# Substitutions in a nanobody designed against glutaredoxin-1

The target was a eukaryotic glutaredoxin-1, and the binder was a 114-residue nanobody. All structures and binding effects described here were computed, and none was measured.

Target sequence: MSAISQKSQESKTVGEYVEKLIQENPIMIFSKSYCPYCKKAKGIFETLNVKYKAIELDNNPDQFDGKDIQNYLKIKTKQGTVPNIFINSEHIGGSDDLSDANENGTLKEKLANPKKNSESQSTDI

Starting nanobody: QVQLVESGGGLVQVGGSLRLSCVVSGSISDFFLMGWYRQAPGKRREMVADIFYDGTTFYAGSVKGRFTISRDNAKKTSYLQMNNVKPEDTGVYYCRLFNGLTYWGQGTQVTVSS

Predicted starting complex, target first:
């Protein structure tokens, strides 16, 4: 299988790649396949019957190594651990943060509110 | 695929009432969230009301107490009952479905006249 042409090429940097994943997926989970906390976080969304996107940093099929992704996320969020969870481009945190949001009702609010919480930015709908 | 079709828009006098409907077609039978947004000319699209799978509702402050969202899962339909409408309620009203992915209807115009 030959590489994609320049016009349709993937992200040039790990940062662009990660930001695109976060932007394009309302629920984005950076995960590792063997991690029980990652399974717990996924289970919360599965119980709610909502679709989510997850990539497995220990087995990422895309062009960037999982270590580079995790390092970028650590700089971006100050969180170096998995699961690393974003909802509508907002950093939620890890498994405990998600569980807390689910239990106190704020998870529903975050899921309901598409990316539109900046004073000067707007979403084109 | 999934399609959302709004109906019930039109002209309504200040203080009057109007009921919008949104019918979802396609193979999806369970919805986490159904909602209504609106967009006035020259303004950003804003949330009006949301109703979750368990019946919990959220409203924009500007419509609280005047608008009521409801859903009929058997008919795959959400409703927005608009009471005591004001000129600022004028705009295009869009139905939204969220199940981890977001789907939008084409919109229905609501015009509030004095």
């Amino acid at each position: 299988m030959s590489a994609i042409s320049q016009k349709s090429q993937e992200s040039k940097t790990v940062g662009e790649y990660v930001e695109k994943l976060i932007q394009e997926n309302p629920i984005m989970i950076f995960s590792k396949s063997y991690c029980p906390y990652c399974k717990k976080a996924k289970g919360i969304f599965e119980t709610l019957n909502v679709k989510y996107k997850a990539i497995e940093l220990d087995n990422n099929p895309d062009q960037f190594d999982g270590k580079d992704i995790q390092n970028y996320l650590k700089i971006k969020t100050k969180q170096g651990t998995v699961p690393n969870i974003f909802i509508n481009s907002e950093h939620i945190g890890g498994s405990d943060d998600l569980s807390d949001a689910n239990e106190n009702g704020t998870l529903k609010e975050k899921l309901a509110n598409p990316k539109k919480n900046s004073e000067s930015q707007s979403t084109d709908i | 695929q999934v399609q959302l079709v709004e109906s019930g828009g039109g002209l309504v006098q200040v203080g009057g009432s109007l009921r919008l409907s949104c019918v979802v077609s396609g193979s999806i039978s369970d919805f986490f969230l159904m909602g209504w947004y609106r967009q006035a000319p020259g303004k950003r699209r804003e949330m009006v009301a949301d109703i979750f799978y368990d019946g919990t509702t959220f409203y924009a402050g500007s419509v609280k107490g005047r608008f009521t969202i409801s859903r009929d899962n058997a008919k795959k339909t959400s409703y927005l009952q608009m009471n005591n409408v004001k000129p600022e309620d004028t705009g295009v009203y869009y139905c939204r479905l969220f199940n981890g992915l977001t789907y939008w209807g084409q919109g229905t115009q609501v015009t509030v006249s004095s």

Residues are numbered sequentially along each chain, without an antibody numbering scheme.

The starting design sat across a patch of target helices and loops. In CDR1, Phe32 lay against target Leu48, Val50, Lys108 and Leu111, and Leu33 rested on Ala112. In CDR2, Phe52, Asp54 and Thr56 gathered around target Lys108, with Tyr53 on Leu48 and Phe58 on Glu109. CDR3 stretched from target Lys51, past Pro26 and Leu111, to Ala112 and Pro114. Framework residues Tyr37 and Arg44 met target Pro114 and Ser122, respectively.

Each round made one or two substitutions in the parent sequence, meaning the best design up to that point, and was judged against it.

## CDR3 beside target Lys51

Round 1 tested Tyr103Phe, which appeared to compromise predicted binding. Binder Tyr103 had only grazed target Lys51, and without its hydroxyl the ring kept no consistent contact. Elsewhere, binder Tyr37 came off target Pro114 and binder Tyr53 came off Leu48. The hydroxyl may have helped seat the nanobody, although its faint contact did not explain those other losses. The parent sequence was kept.

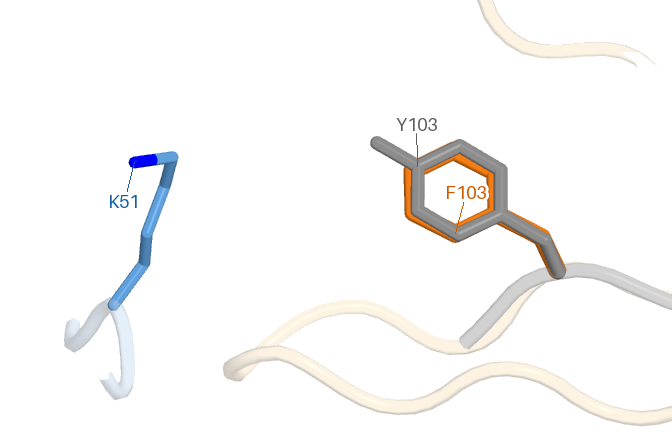
Tyr103Phe near target Lys51, with the old side chain in gray, the new one in orange and target residues in blue, as in all the close-ups. These views use one predicted model apiece and draw its polar contacts as dashes; the discussion ignores those that don't recur across predictions.

In round 2, Gly100Leu pushed predicted binding sharply downward. Binder Gly100 had lain within brushing distance of target Pro26, Ile27, Val50 and Lys51, and the leucine variant could not be placed reliably on the target. Glycine has no side chain and can adopt backbone angles that other residues resist, so leucine probably crowded this spot or distorted the loop. It was discarded.

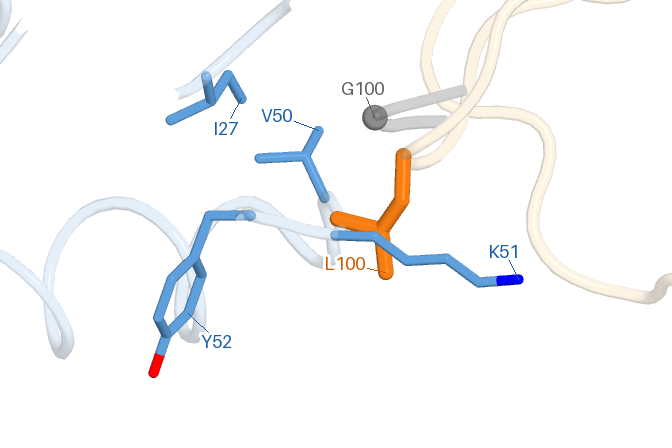
Gly100Leu laid onto the parent's pose, beside target Ile27, Val50, Lys51 and Tyr52.

## CDR2 at target Leu48 and Lys108

The round 3 binder, bearing Tyr53Arg and Thr56Asn, underperformed the parent sequence in the predictions. Binder Tyr53 had covered target Leu48, and Thr56 had hydrogen-bonded to Lys108. No dependable binding mode emerged for the variant. Arginine brought a charge to a hydrophobic contact, and asparagine may have missed the threonine's hydrogen bond, but the two effects could not be separated. Neither substitution was kept.

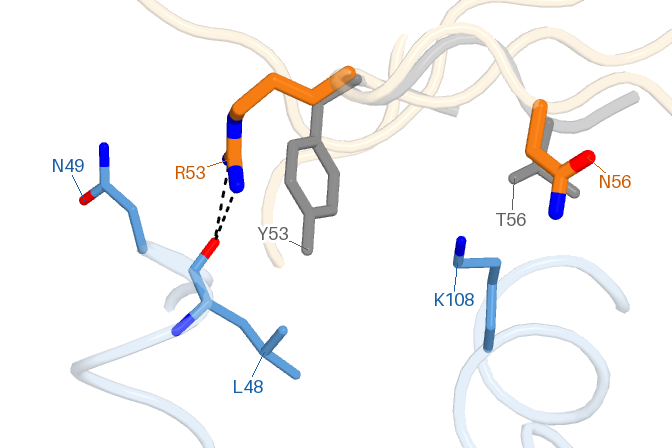
Tyr53Arg and Thr56Asn with target Leu48, Asn49 and Lys108.

Round 4, Tyr53Asp, gave a binder predicted to be much looser than the parent sequence. The ring that had rested on target Leu48 became a short carboxylate, and the modelled placement became uncertain. Charged groups are costly to pull out of water against a leucine, which may explain why both charged replacements accompanied a decline. Tyr53 stayed.

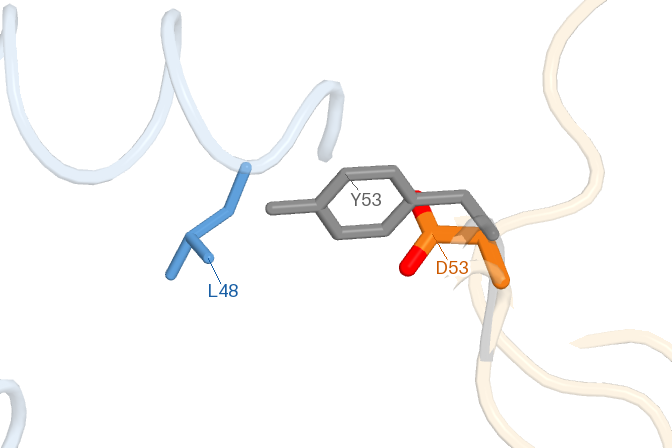
Tyr53Asp next to target Leu48.

## CDR2 and CDR3 along the target's Lys108 to Pro114 stretch

In round 5, Asp54Leu with Arg96Lys appeared to compromise predicted binding severely. Binder Asp54 had formed a salt bridge with target Lys108, while Arg96 had hydrogen-bonded to the Ala112 backbone and lain against Pro114. The variant had no trustworthy pose. Leucine cannot pair with a charge, and lysine lacks arginine's broad, flat hydrogen-bonding group. Either loss could have mattered, and the pair was dropped.

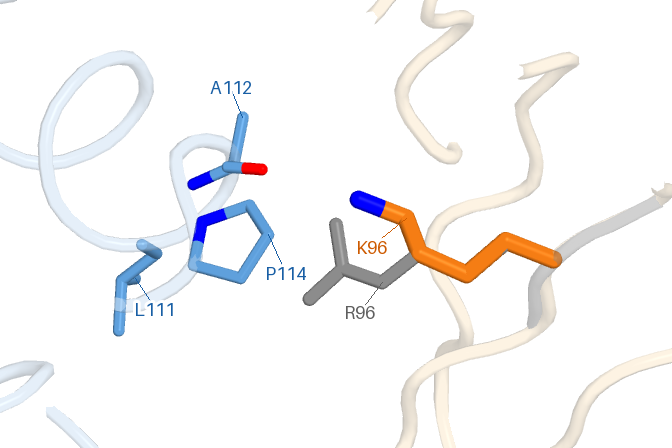
Arg96Lys laid onto the parent's pose, with target Leu111, Ala112 and Pro114.

Round 6 combined Phe52Tyr and Phe98Ile, which drove predicted binding steeply down. Binder Phe52 had pressed against target Lys108 and Ala112, and Phe98 against Pro26 and Leu111. With both changed, the docking was unreliable. The added hydroxyl may have lacked room or a partner, and branched isoleucine may have failed to fill the space of a flat ring. Both phenylalanines were retained.

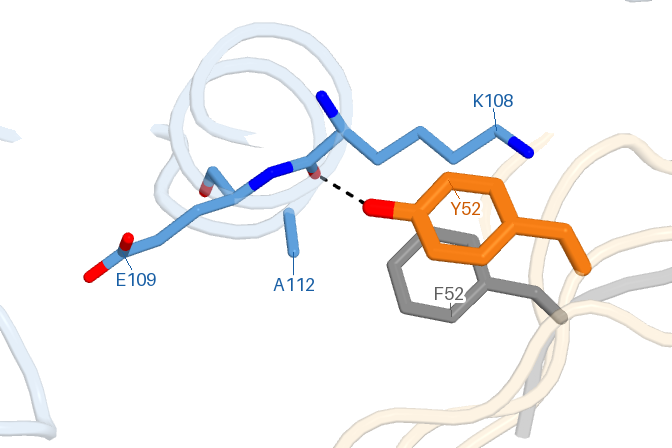
Phe52Tyr with target Lys108, Glu109 and Ala112.

The round 7 binder, carrying Arg96Lys and Leu101Ile, fell far short of the parent sequence in predicted binding. Binder Arg96 had engaged target Ala112 and Pro114, and Leu101 had leaned on Lys51. Although both substitutions were conservative, no convincing complex resulted. Arg96Lys had now appeared in two poor variants, which cast suspicion on it without isolating it. The parent sequence stood.

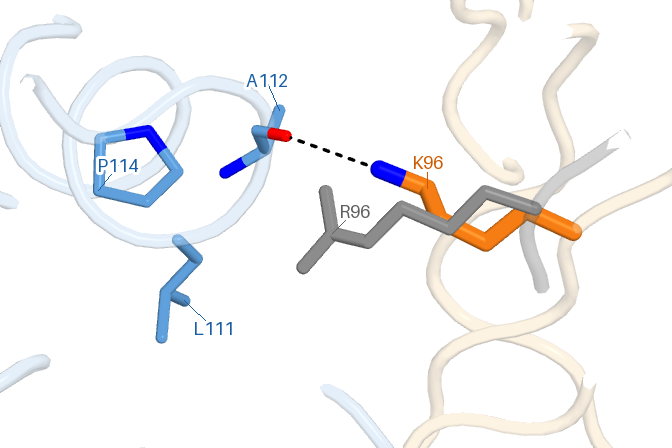
Arg96Lys beside target Leu111, Ala112 and Pro114.

## The loops around target Asn49, Lys51 and Lys108

Round 8 paired Asp50Glu with Asn99Leu, and the computed result was a much looser binder. Binder Asp50 had just reached target Ala112, and Asn99 had made a backbone-to-backbone hydrogen bond with Lys51. The variant's position on the target was unresolved. Leucine has the same backbone groups, so any harm at position 99 was probably indirect, perhaps through loop shape. The longer glutamate could also have crowded Ala112. Neither was adopted.

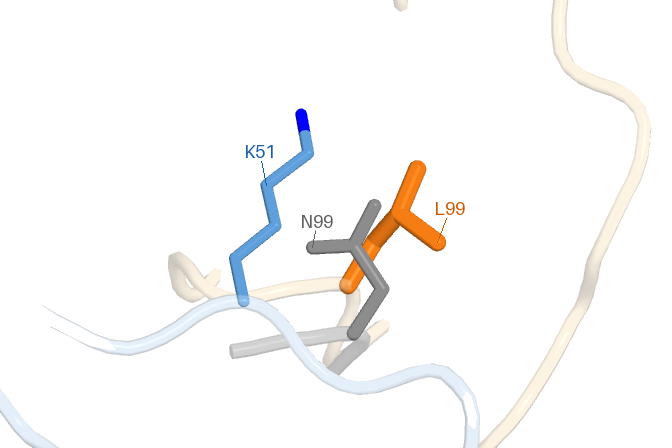
Asn99Leu laid onto the parent's pose, next to target Lys51.

In round 9, Thr56Glu with Asn99Tyr appeared to weaken predicted binding greatly. The replaced residues had hydrogen-bonded to target Lys108 and the Lys51 backbone, respectively, and the variant found no credible pose. As in round 8, a bulkier, less polar residue at binder position 99 may have upset CDR3, but a second substitution again clouded the reading. The variant was set aside.

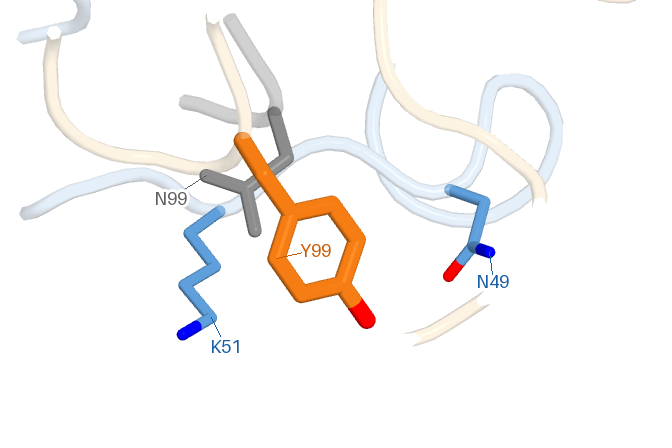
Asn99Tyr laid onto the parent's pose, with target Asn49 and Lys51.

Round 10 introduced Asp30Asn and Thr56Glu, which moved predicted binding upward. Binder Asp30 had only skimmed target Asn49, whereas Asn30 settled against it and hydrogen-bonded to its backbone. An amide can donate a hydrogen bond, which a charged carboxylate cannot. At binder position 56, the hydrogen bond to target Lys108 became a salt bridge alongside that of Asp54. Binder Phe58 lost its contact with target Glu109.

Both substitutions were carried into the new parent sequence, and their shares of the gain were unknown. Because Glu56 was accommodated here, Asn99Tyr became the likelier cause of the round 9 decline.

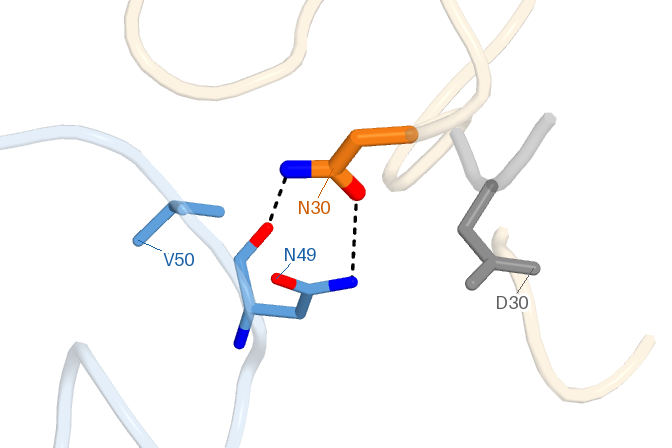
Asp30Asn with target Asn49 and Val50.

## CDR3 and Phe52, from target Pro26 to Pro114

In round 11, the binder bearing Gly100Leu was predicted to underperform the updated parent sequence by a wide margin. Glycine had still lain close to target Pro26, Ile27, Val50 and Lys51, and leucine again left the complex ill defined. The same result in a second background supported the inference that this turn needed glycine's small size or flexibility. Gly100 remained.

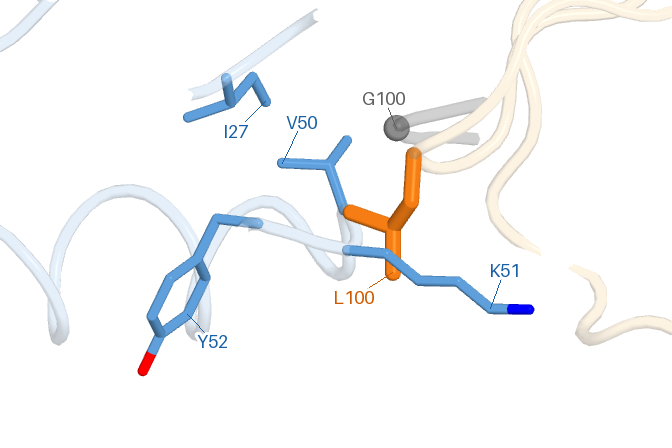
Gly100Leu laid onto the updated parent's pose, near target Ile27, Val50, Lys51 and Tyr52.

Round 12, Phe52Val with Phe98Ser, yielded a binder expected to be far looser than the parent sequence. It removed the rings that had covered target Lys108 and Ala112 on one side and Pro26 and Leu111 on the other, and no reliable pose remained. Together with round 6, this suggested that at least one of these sites depended on a close fit to phenylalanine. The substitutions were rejected.

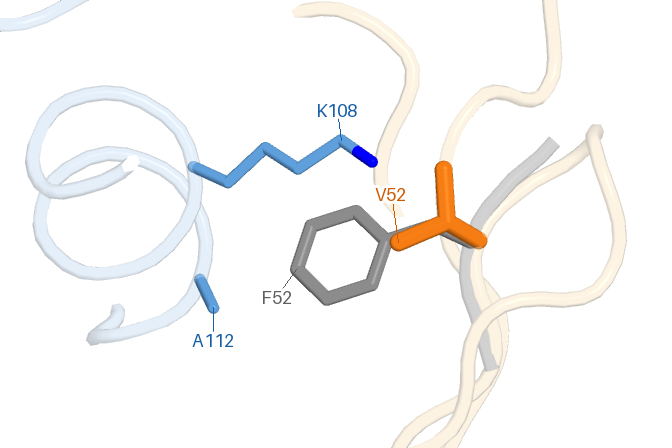
Phe52Val laid onto the parent's pose, with target Lys108 and Ala112.

In round 13, Thr102Asp appeared to boost predicted binding substantially. Binder Thr102 had made no consistent target contact, and Asp102 only brushed Pro114. Binder Phe32 picked up contact with target Lys108, while Leu101 slipped off Lys51. These small shifts did not account for so large a gain. The aspartate may have steadied CDR3 or suited the lysine-rich surface nearby, but no salt bridge from it was seen. It joined the parent sequence.

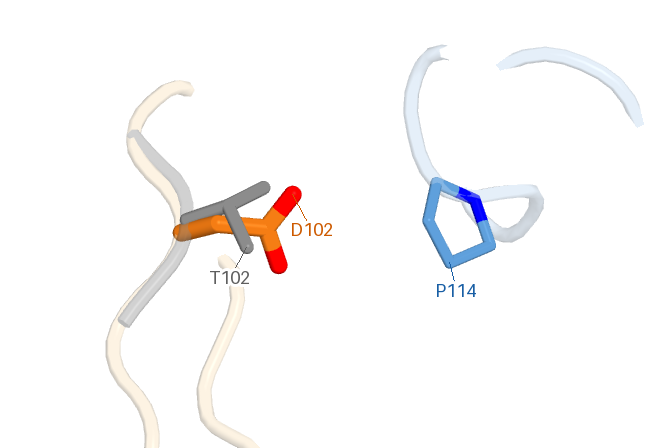
Thr102Asp near target Pro114.

## CDR1 and CDR2 over target Leu48, Leu111 and Ala112

Round 14 applied Phe32Tyr and Phe58Arg, which raised predicted binding. Binder Tyr32 kept the ring's contacts with target Leu48, Val50 and Leu111 but gave up Lys108. Binder Phe58 no longer had a steady partner, whereas the long, polar Arg58 reached target Asn113 and hydrogen-bonded to it.

The pose also shifted. Binder Asn30 recovered its hydrogen bond to the target Asn49 backbone, and Phe98 and Leu101 regained Pro26 and Lys51, respectively. Binder Tyr53 eased away from target Leu48, and Asn99 lost side contact with Lys51 while keeping its backbone hydrogen bond. The gain belonged to the pair, and both substitutions were carried forward.

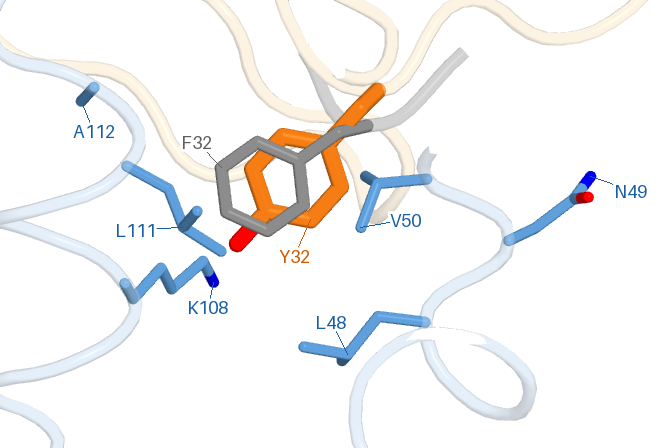
Phe32Tyr among target Leu48, Asn49, Val50, Lys108, Leu111 and Ala112.

The round 15 binder, with Leu33Pro and Asp54Asn, fared far worse than the parent sequence in the predictions. Binder Leu33 had rested on target Ala112, and Asp54 had paired with Lys108. The variant could not be docked with any certainty. Proline restricts the backbone and removes its amide hydrogen, while asparagine removes the charge needed for a salt bridge. Either could have been responsible, and neither was kept.

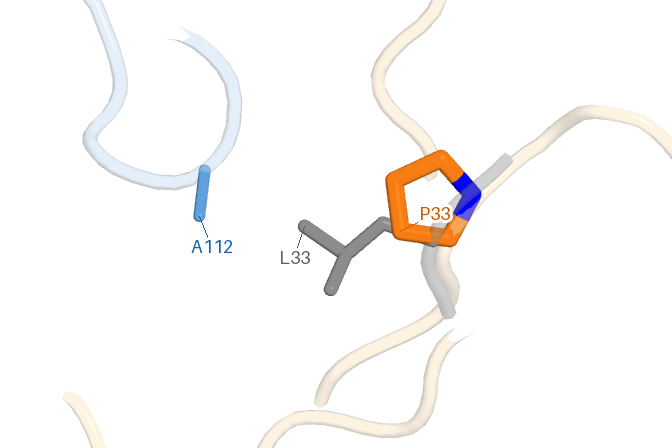
Leu33Pro laid onto the parent's pose, beside target Ala112.

Round 16, Tyr32Phe with Tyr53Ser, left the binder predicted to be on par with the parent sequence. Binder Phe32 met target Leu48, Val50 and Leu111 just as tyrosine had. Binder Tyr53 by now only grazed Leu48, and serine made no steady contact. Unless opposing effects cancelled, neither the hydroxyl at 32 nor the ring at 53 mattered much in this pose. That hinted at Arg58 as the source of the round 14 gain, without proving it. The parent sequence was unchanged.

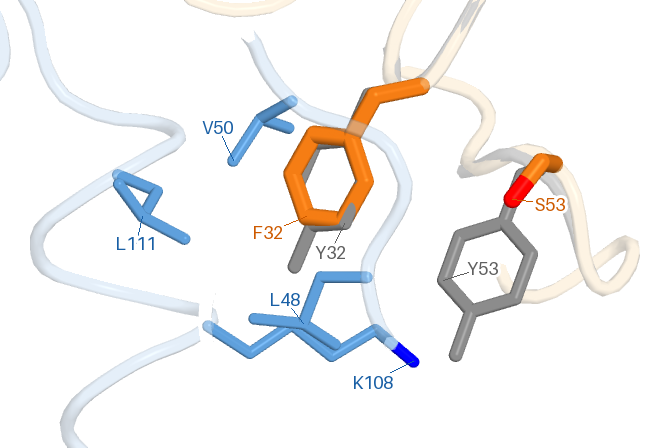
Tyr32Phe and Tyr53Ser with target Leu48, Val50, Lys108 and Leu111.

In round 17, Leu33Gly appeared to compromise predicted binding badly. It removed the binder side chain that had covered target Ala112, and the pose became unreliable. Since this substitution stood alone, the loss could be assigned to position 33. Glycine and proline both lack leucine's hydrophobic reach and both alter backbone behaviour, so lost packing or a disturbed CDR1 would fit this round and round 15. Leu33 was kept.

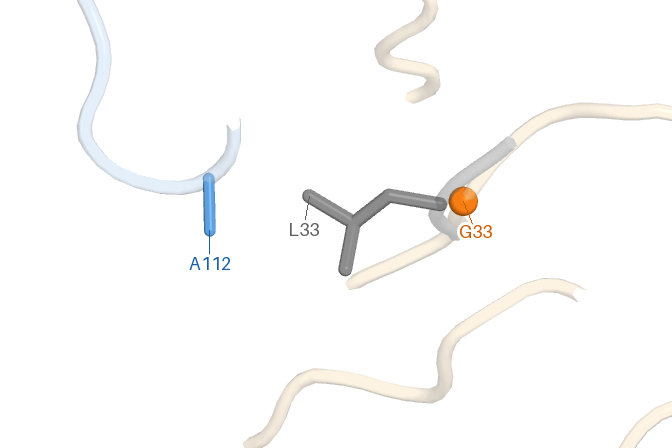
Leu33Gly laid onto the parent's pose, next to target Ala112.

## The complete interface

The best design overall came from round 14 and carried Asp30Asn, Phe32Tyr, Thr56Glu, Phe58Arg and Thr102Asp. It was predicted to bind far better than the starting design, with a confidently modelled interface.

Final nanobody: QVQLVESGGGLVQVGGSLRLSCVVSGSISNFYLMGWYRQAPGKRREMVADIFYDGETRYAGSVKGRFTISRDNAKKTSYLQMNNVKPEDTGVYYCRLFNGLDYWGQGTQVTVSS

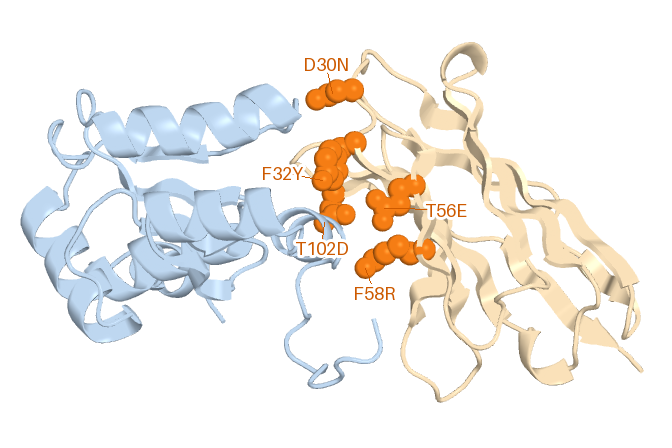
The whole final complex, with the target in pale blue, the binder in pale orange and the side chains that differ from the start as orange spheres.

## What this target wants from a binder

The predictions favored hydrophobic cover over target Pro26, Leu48, Val50, Leu111 and Ala112. On the binder, that meant phenylalanine or tyrosine at 32, leucine at 33, and phenylalanine at 52 and 98, though the last two were only changed together.

Around this core, they favored matched polar partners. Binder Asp54 and Glu56 paired with target Lys108, Asn30 bonded to the Asn49 backbone, Arg58 reached Asn113, and Arg96 bonded to the Ala112 backbone. Binder Tyr37, Arg96 and Trp104 lay against target Pro114. In CDR3, the preferred residues were Asn99 and Leu101 beside target Lys51, glycine at 100, tyrosine at 103 and aspartate at 102, whose large predicted benefit remained unexplained.

The clearest things to avoid in the binder, each disfavored on its own, were leucine at 100, glycine at 33, aspartate at 53 and, less severely, phenylalanine at 103. Paired substitutions also argued, less directly, against removing the charge at 54, putting lysine at 96 or adding bulk at 99.